The target was a bacterial acylphosphatase.

Target sequence: MKKELSAIVSGRVQGVGFRYFICRKARTLNVFGWVKNRPDGKVEALIAGEEVDLERMSFELRQGPSGSRVDECELVWKPYTQSFTSFKVMH

Starting nanobody, numbered sequentially along the chain: QVQLQESGGGLEQPGGSLRLSCATSGVLSSLNRIGWYRQAPGKQRELVATFILQPMKLYADFVEGRFTISRDNAKNTVYLQMNGLRPEDTAVYYCHAILKHPGTSGSDEYWGQGTQVTVSS

The predicted pose of the binder on its target:
């Protein structure tokens, strides 16, 4: 079943390659959407795909790249409302 | 083997608040999931909020930032702070846990007895 997963990640997550880590993992897992830095120092993502692949993405969000520290990860399930064709780092 | 006991339900007015508690007989950090589901009359049981391994929290879309899941590991208790209550939040709220056994592919699912939350219209 296709869904969307909205994520907000807190901790030492900006300036550590987090967005590019997530972009690589999304392409490996064949899920689509976007990731961006927030002005408050958090990372935000919206990820669309099959539910099982989104669950795998959630564990990657928890892990993060070497040099990051994830203090909290808030996830919200959302209905699948649009077909993304890529995974993008946004500004 | 994991026992779950809810408390804190009751009657509230729209816009009001309630705090639900779930006391567990197990160690919270060993559970793969621990959180809250709800079931309104005539509807299927649905996720409200759950922990999925530290530090991840997962919320249903309808929560819209109104509810916050939290826990006290020393007391083995999980909480659901419910703010901005609406008549649509009227349901029986169940504590729910999943324990995955090390060294096997099996897991166990546990449910509490439920606590009634009623928001007057």
């Amino acid at each position: 079943m296709k869904k969307e997963l909205s994520a907000i990640v807190s901790g030492r997550v900006q300036g550590v390659g987090f967005r590019y880590f997530i972009c690589r993992k999304a392409r490996t897992l064949n899920v689509f959407g976007w990731v961006k830095n927030r002005p408050d120092g958090k990372v935000e993502a919206l990820i669309a795909g099959e539910e099982v692949d989104l669950e795998r993405m959630s564990f990657e969000l928890r892990q993060g790249p070497s040099g990051s520290r994830v203090d909290e990860c808030e996830l919200v399930w959302k209905p699948y409302t649009q077909s993304f064709t890529s995974f993008k780092v946004m500004h | 083997q994991v026992q779950l006991q809810e408390s804190g339900g009751g009657l509230e007015q729209p816009g009001g608040s309630l705090r639900l508690s779930c006391a567990t007989s197990g160690v919270l950090s060993s559970l793969n999931r621990i959180g809250w589901y709800r079931q309104a009359p005539g509807k299927q049981r649905e996720l409200v909020a759950t922990f999925i391994l530290q530090p991840m929290k997962l919320y249903a879309d309808f929560v819209e930032g109104r509810f916050t899941i939290s826990r006290d590991n020393a007391k083995n208790t999980v909480y659901l702070q419910m703010n901005g209550l609406r008549p649509e939040d009227t349901a029986v709220y169940y504590c729910h846990a999943i324990l995955k056994h090390p060294g096997t592919s099996g897991s166990d699912e546990y449910w509490g007895q439920g606590t009634q939350v009623t928001v007057s219209s």

All structures and effects on binding described here were computed rather than measured, and may be mistaken.

The first variant, P55F/L58F, was expected to weaken binding greatly. Both edits lay in the binder's CDR2. There, P55 had rested against target R62, D71 and E72 and shared a backbone hydrogen bond with C73, while L58 had packed against target L75, V76 and W77. With two phenylalanines, no reliable complex emerged. The rings may have been too bulky, but neither could be blamed alone, and the starting design remained the parent sequence.

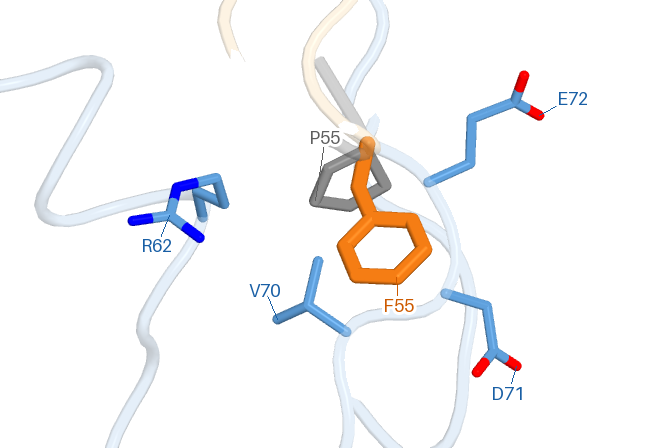
P55F is shown near target R62, D71 and E72, with the old side chain gray, the new one orange and target residues blue. These views use one predicted model apiece and draw its polar contacts as dashes; the text counts only contacts that most of the models share.

The L53V/L58F variant was predicted to bind the target far worse. It shortened the CDR2 leucine that had leaned on target R62 and again put a ring at position 58, and the binder could not be placed with confidence. Two poor variants now shared L58F, which suggested, without proving, that the surface around target L75 and W77 suited leucine better.

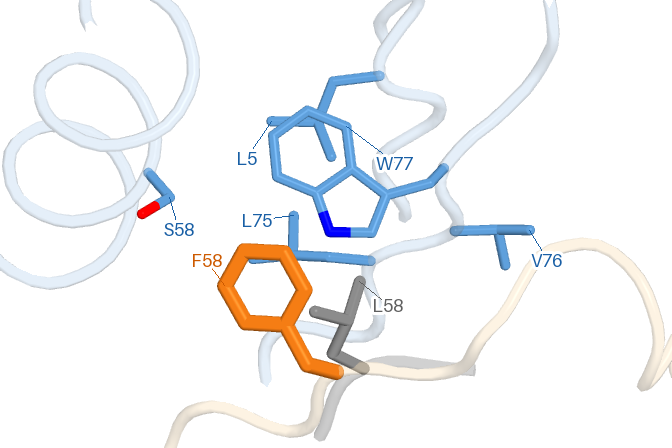
L58F is shown among target L5, S58, L75, V76 and W77.

With K57R, the modelled hold of the binder on the target tightened. Lysine and arginine at this CDR2 position made the same contacts: a salt bridge to target E72 and backbone hydrogen bonds to C73 and L75. Arginine's broad guanidinium group can pair well with a carboxylate, but the contacts themselves did not explain the gain. K57R entered the parent sequence.

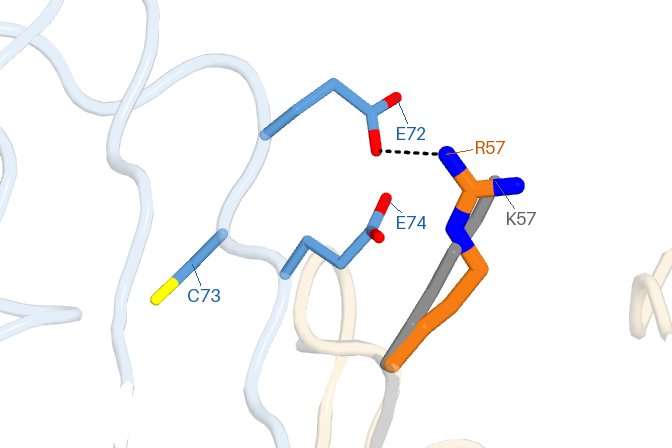
K57R is shown beside target E72, C73 and E74.

Placed in the parent sequence, L53E/R57E seemed strongly unfavorable to predicted binding. Binder L53 had lain against target F59 and R62, and R57 had paired with target E72; the variant had no dependable pose. A glutamate at 57 would have faced the acidic E72 and E74, so repulsion was a plausible cause, although L53E may have contributed.

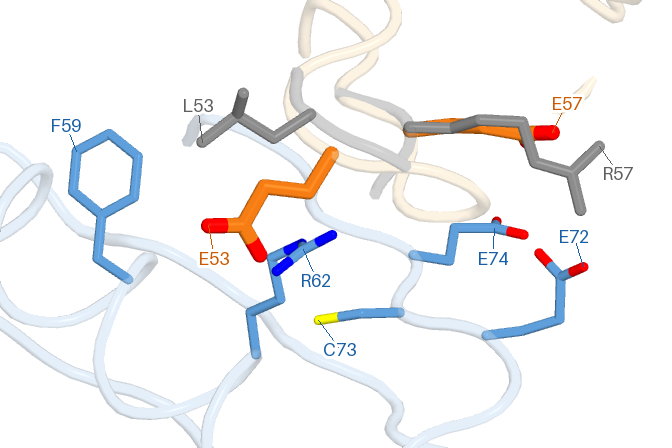
L53E/R57E is overlaid on the parent pose near target F59, R62, E72 and E74.

R57N was expected to weaken binding sharply. Asparagine could in principle have kept the backbone bonds to target C73 and L75, yet no convincing complex formed. Being short and neutral, it could not replace the salt bridge to E72, which suggested that length, positive charge or both mattered here.

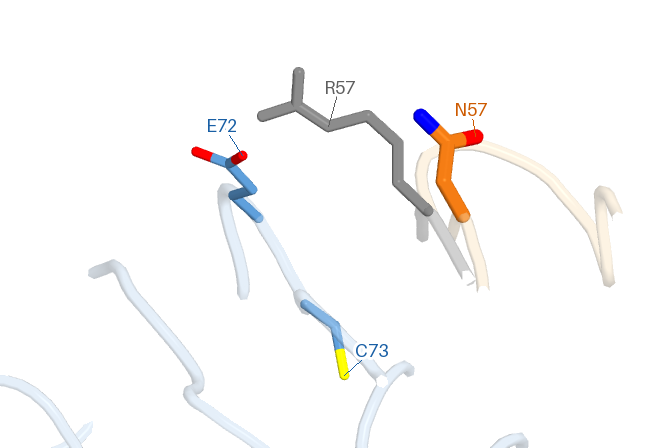
R57N is shown next to target E72 and C73.

The M56G variant was computed to bind about as well as the parent sequence. The CDR2 methionine had lain across target S58, R62, C73 and L75, whereas glycine only grazed R62 and C73. Binder I52 now packed against R62, and L53 exchanged its packing there for a backbone hydrogen bond. Binder L58 lost target V76, and framework D61 lost its salt bridge to target K78. Gains and losses apparently balanced, and the edit was not kept.

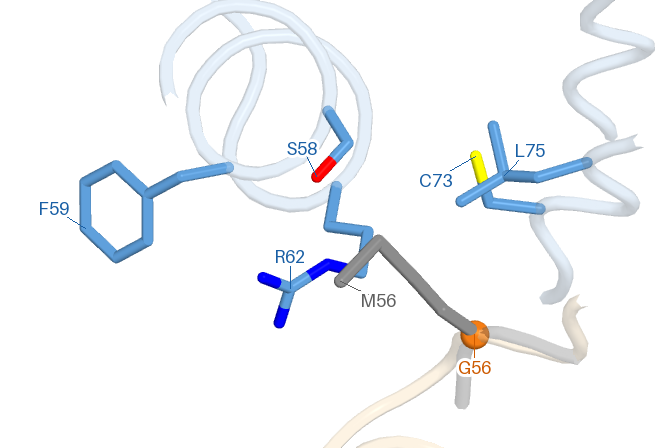
M56G is shown among target S58, F59, R62, C73 and L75.

With L58A/Y59W, the binder's predicted grip loosened greatly. Y59, in CDR2, had packed against target E74 while its backbone bonded to L75 and W77, as neighboring strands do in a sheet. Alanine removed most of the adjacent leucine's nonpolar surface, and tryptophan enlarged the ring. Either might have unsettled the pairing, and the binder's position became uncertain.

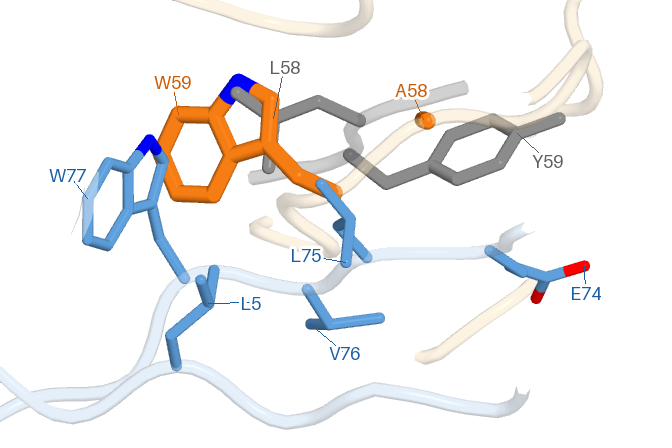
L58A/Y59W is overlaid on the parent pose along target E74, L75, V76 and W77.

Q54G appeared favorable to binding in the predictions. The CDR2 glutamine had made a backbone hydrogen bond to target R62, while glycine made no lasting contact, and binder L58 and D61 lost target V76 and K78, respectively. These losses did not explain the improvement; glycine may have let the loop turn with less strain. Q54G joined K57R in the parent sequence.

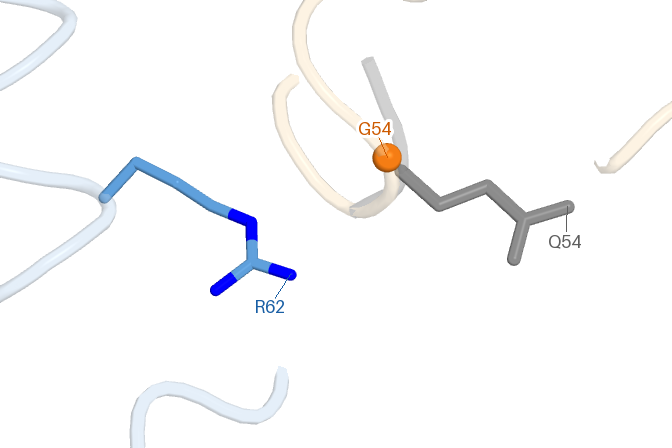
Q54G is shown near target R62.

The reversion R57K was expected to weaken binding. Lysine kept the salt bridge to target E72 and the backbone bonds, and also packed against E72. Binder D61 regained target K78, but Y59 no longer rested on target E74. The result agreed with the earlier preference for arginine, which was retained.

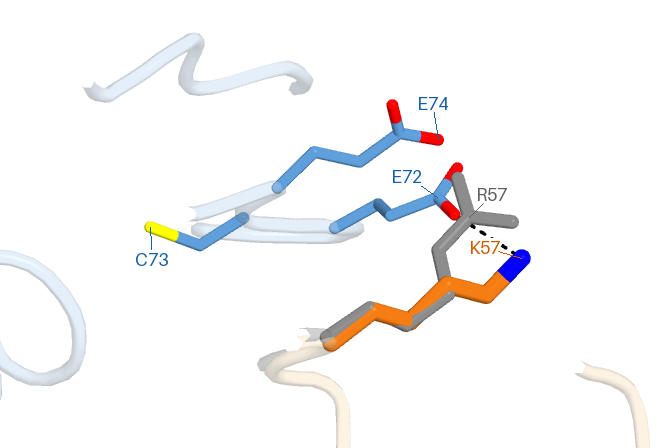
R57K is shown beside target E72, C73 and E74.

The P55V/M56G variant was predicted to bind the target better. Binder P55 had by now packed only against target R62; valine instead lay against S58 and F59 in the target helix and made a backbone hydrogen bond to R62. Glycine gave up the methionine's packing and merely brushed C73. Binder L58 and D61 recovered target V76 and K78, while L53 eased away from F59. Since M56G alone had been neutral in an earlier parent, the gain probably came from valine or from the combination. Both edits were carried forward.

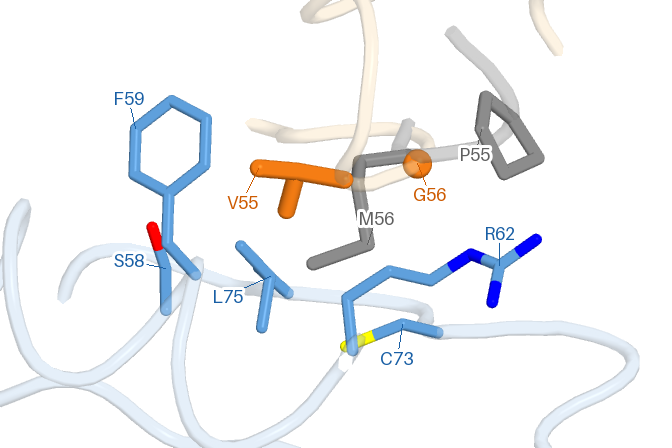
P55V/M56G is shown near target S58, F59, R62 and C73, with the old binder overlaid on the new pose.

With R33Y/L53F/Y59V, the computed hold on the target became far looser. R33, in CDR1, had formed a salt bridge with target E55 that tyrosine could not supply. L53 had only skimmed target F59, and valine at 59 removed the ring that had lain against E74. No trustworthy pose remained, and the three effects could not be separated.

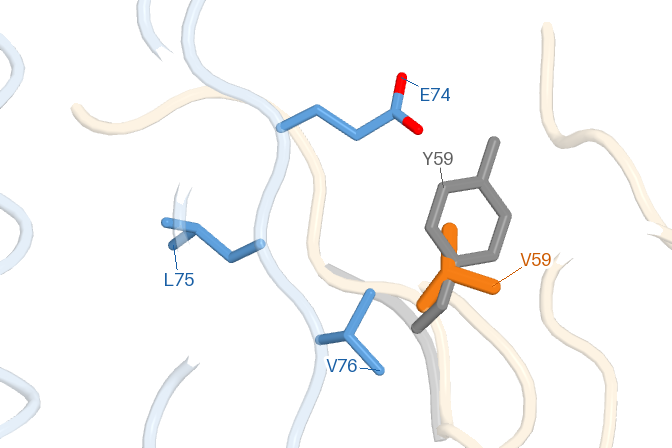
Y59V is overlaid on the parent pose beside target E74, L75 and V76.

In the parent sequence, G56M/L58I seemed highly unfavorable to modelled binding. Methionine packed against target S58, F59, C73 and L75, while binder V55 moved from S58 and F59 to R62 and gained a backbone bond to C73. Isoleucine kept target L75 and W77 but missed V76, and binder D61 lost its salt bridge. Methionine may have displaced valine from the helix, or the branched isoleucine may have fitted the strand poorly.

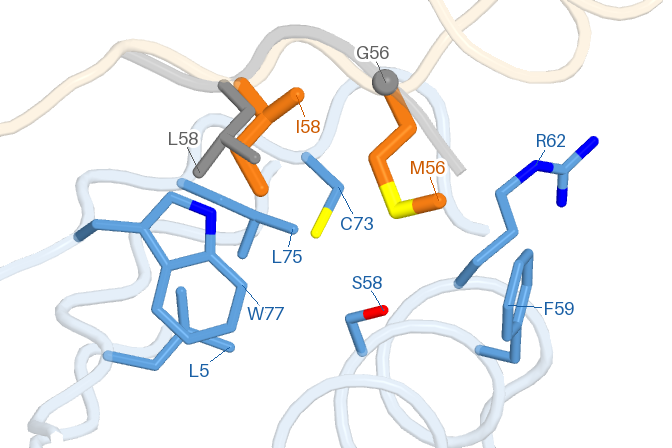
G56M/L58I is shown among target S58, F59, C73, L75 and W77.

L53A/Y59D was expected to weaken binding severely, and it gave no reliable complex. Binder L53 had little contact to lose, having only brushed target F59. Aspartate at 59 was the likelier cause, since it replaced the ring on target E74 with a charge that would repel it.

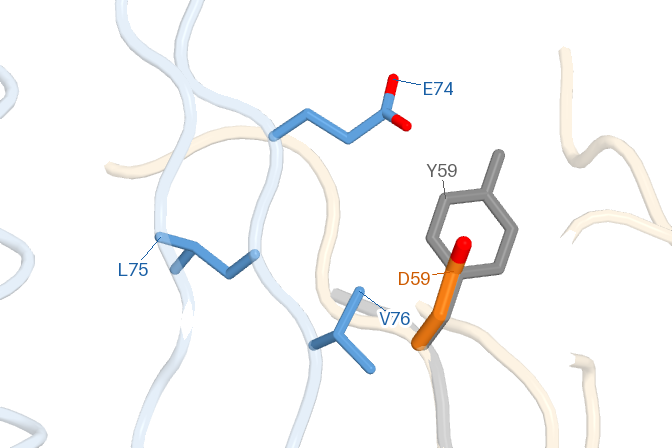
Y59D is overlaid on the parent pose beside target E74, L75 and V76.

The S30D/L53K/R57K variant was predicted to bind better. Position 30, in CDR1, had no steady contact before or after, and K53 grazed target F59 as leucine had. K57 kept the backbone bonds to target C73 and L75 but lacked the salt bridges that arginine had by then made with E72 and E74. The contacts did not account for the gain. R57K alone had been unfavorable earlier, so the other edits or the altered loop presumably offset it. All three edits entered the parent sequence.

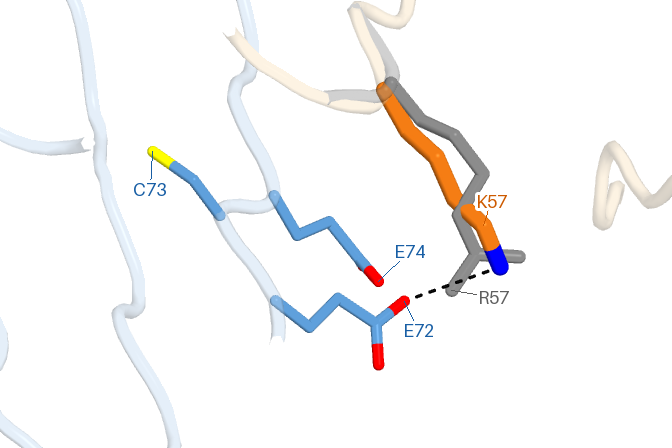
R57K is shown with target E72, C73 and E74.

With V55L/G56S, the binder's predicted hold slackened greatly. V55 had fitted against target S58 and F59, with G56 just reaching C73, and after both were enlarged the binder could not be docked with confidence. Crowding at the helix or loss of glycine's backbone freedom could have been responsible.

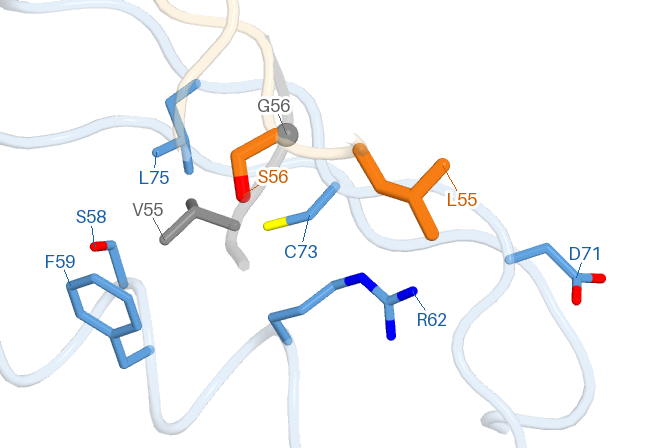
V55L/G56S is overlaid on the parent pose near target S58, F59, R62 and C73.

On its own, Y59D appeared strongly unfavorable to computed binding. Tyrosine had covered target E74 and paired its backbone with L75 and W77, whereas aspartate left no credible pose. This edit was thus enough to cause a large loss, probably by removing the packing and bringing two carboxylates together.

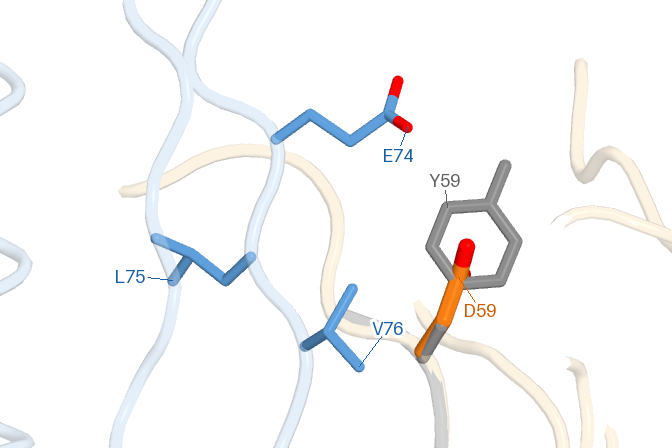
Y59D is overlaid on the parent pose near target E74, L75 and V76.

K57G was expected to weaken binding greatly. K57 had been held only by backbone bonds to target C73 and L75, yet glycine yielded no dependable complex. Glycine favors strands poorly and may have loosened that pairing, and it also removed a positive charge near target E72 and E74.

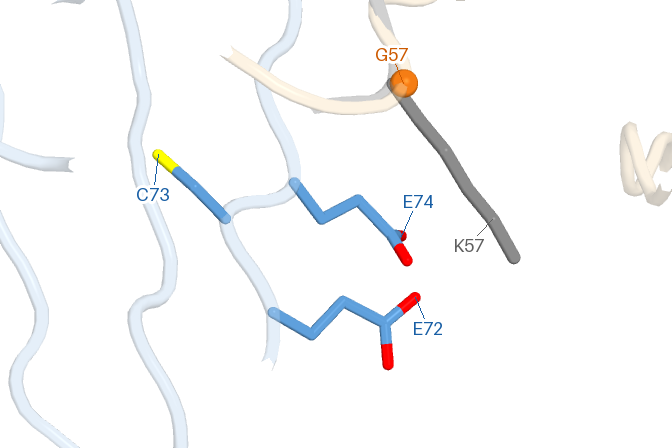
K57G is overlaid on the parent pose beside target E72, C73 and E74.

The best design was therefore S30D/L53K/Q54G/P55V/M56G, with position 57 back at its original lysine. It was predicted to bind far better than the starting nanobody, with a confidently modelled interface.

Final sequence: QVQLQESGGGLEQPGGSLRLSCATSGVLSDLNRIGWYRQAPGKQRELVATFIKGVGKLYADFVEGRFTISRDNAKNTVYLQMNGLRPEDTAVYYCHAILKHPGTSGSDEYWGQGTQVTVSS

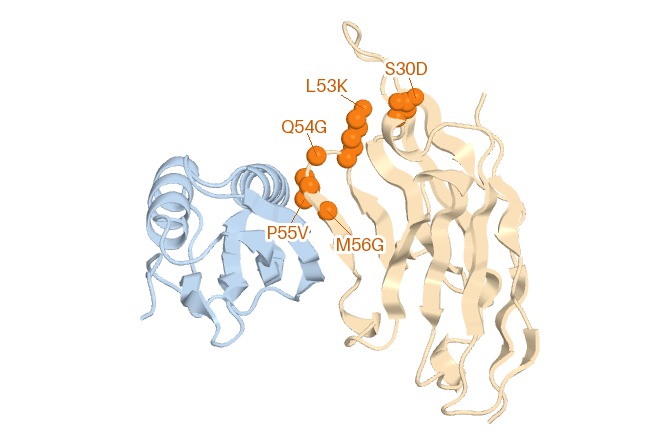
The final complex is shown with the target pale blue, the binder pale orange and the side chains that differ from the start as orange spheres.

The predictions favored a binder whose residues 57 to 59 paired backbone to backbone with the target strand from C73 to W77. Position 57 called for a long, positive side chain: arginine won the direct comparisons, although lysine served in the best design. Leucine was preferred at 58, against target L75, V76 and W77, and tyrosine at 59, against E74. Beside this segment, the favored loop set V55 against target S58 and F59, flanked by glycines at 54 and 56. Salt bridges from binder R33 to target E55 and from binder D61 to target K78 completed the interface, though one improved variant had lacked the latter.

The clearest things to avoid were asparagine or glycine at 57 and aspartate at 59, each of which sharply weakened predicted binding on its own. Glutamate at 57, the other replacements tried at 58 and 59, and enlargement of the V55 and G56 pair were also disfavored, but only on the evidence of combined edits.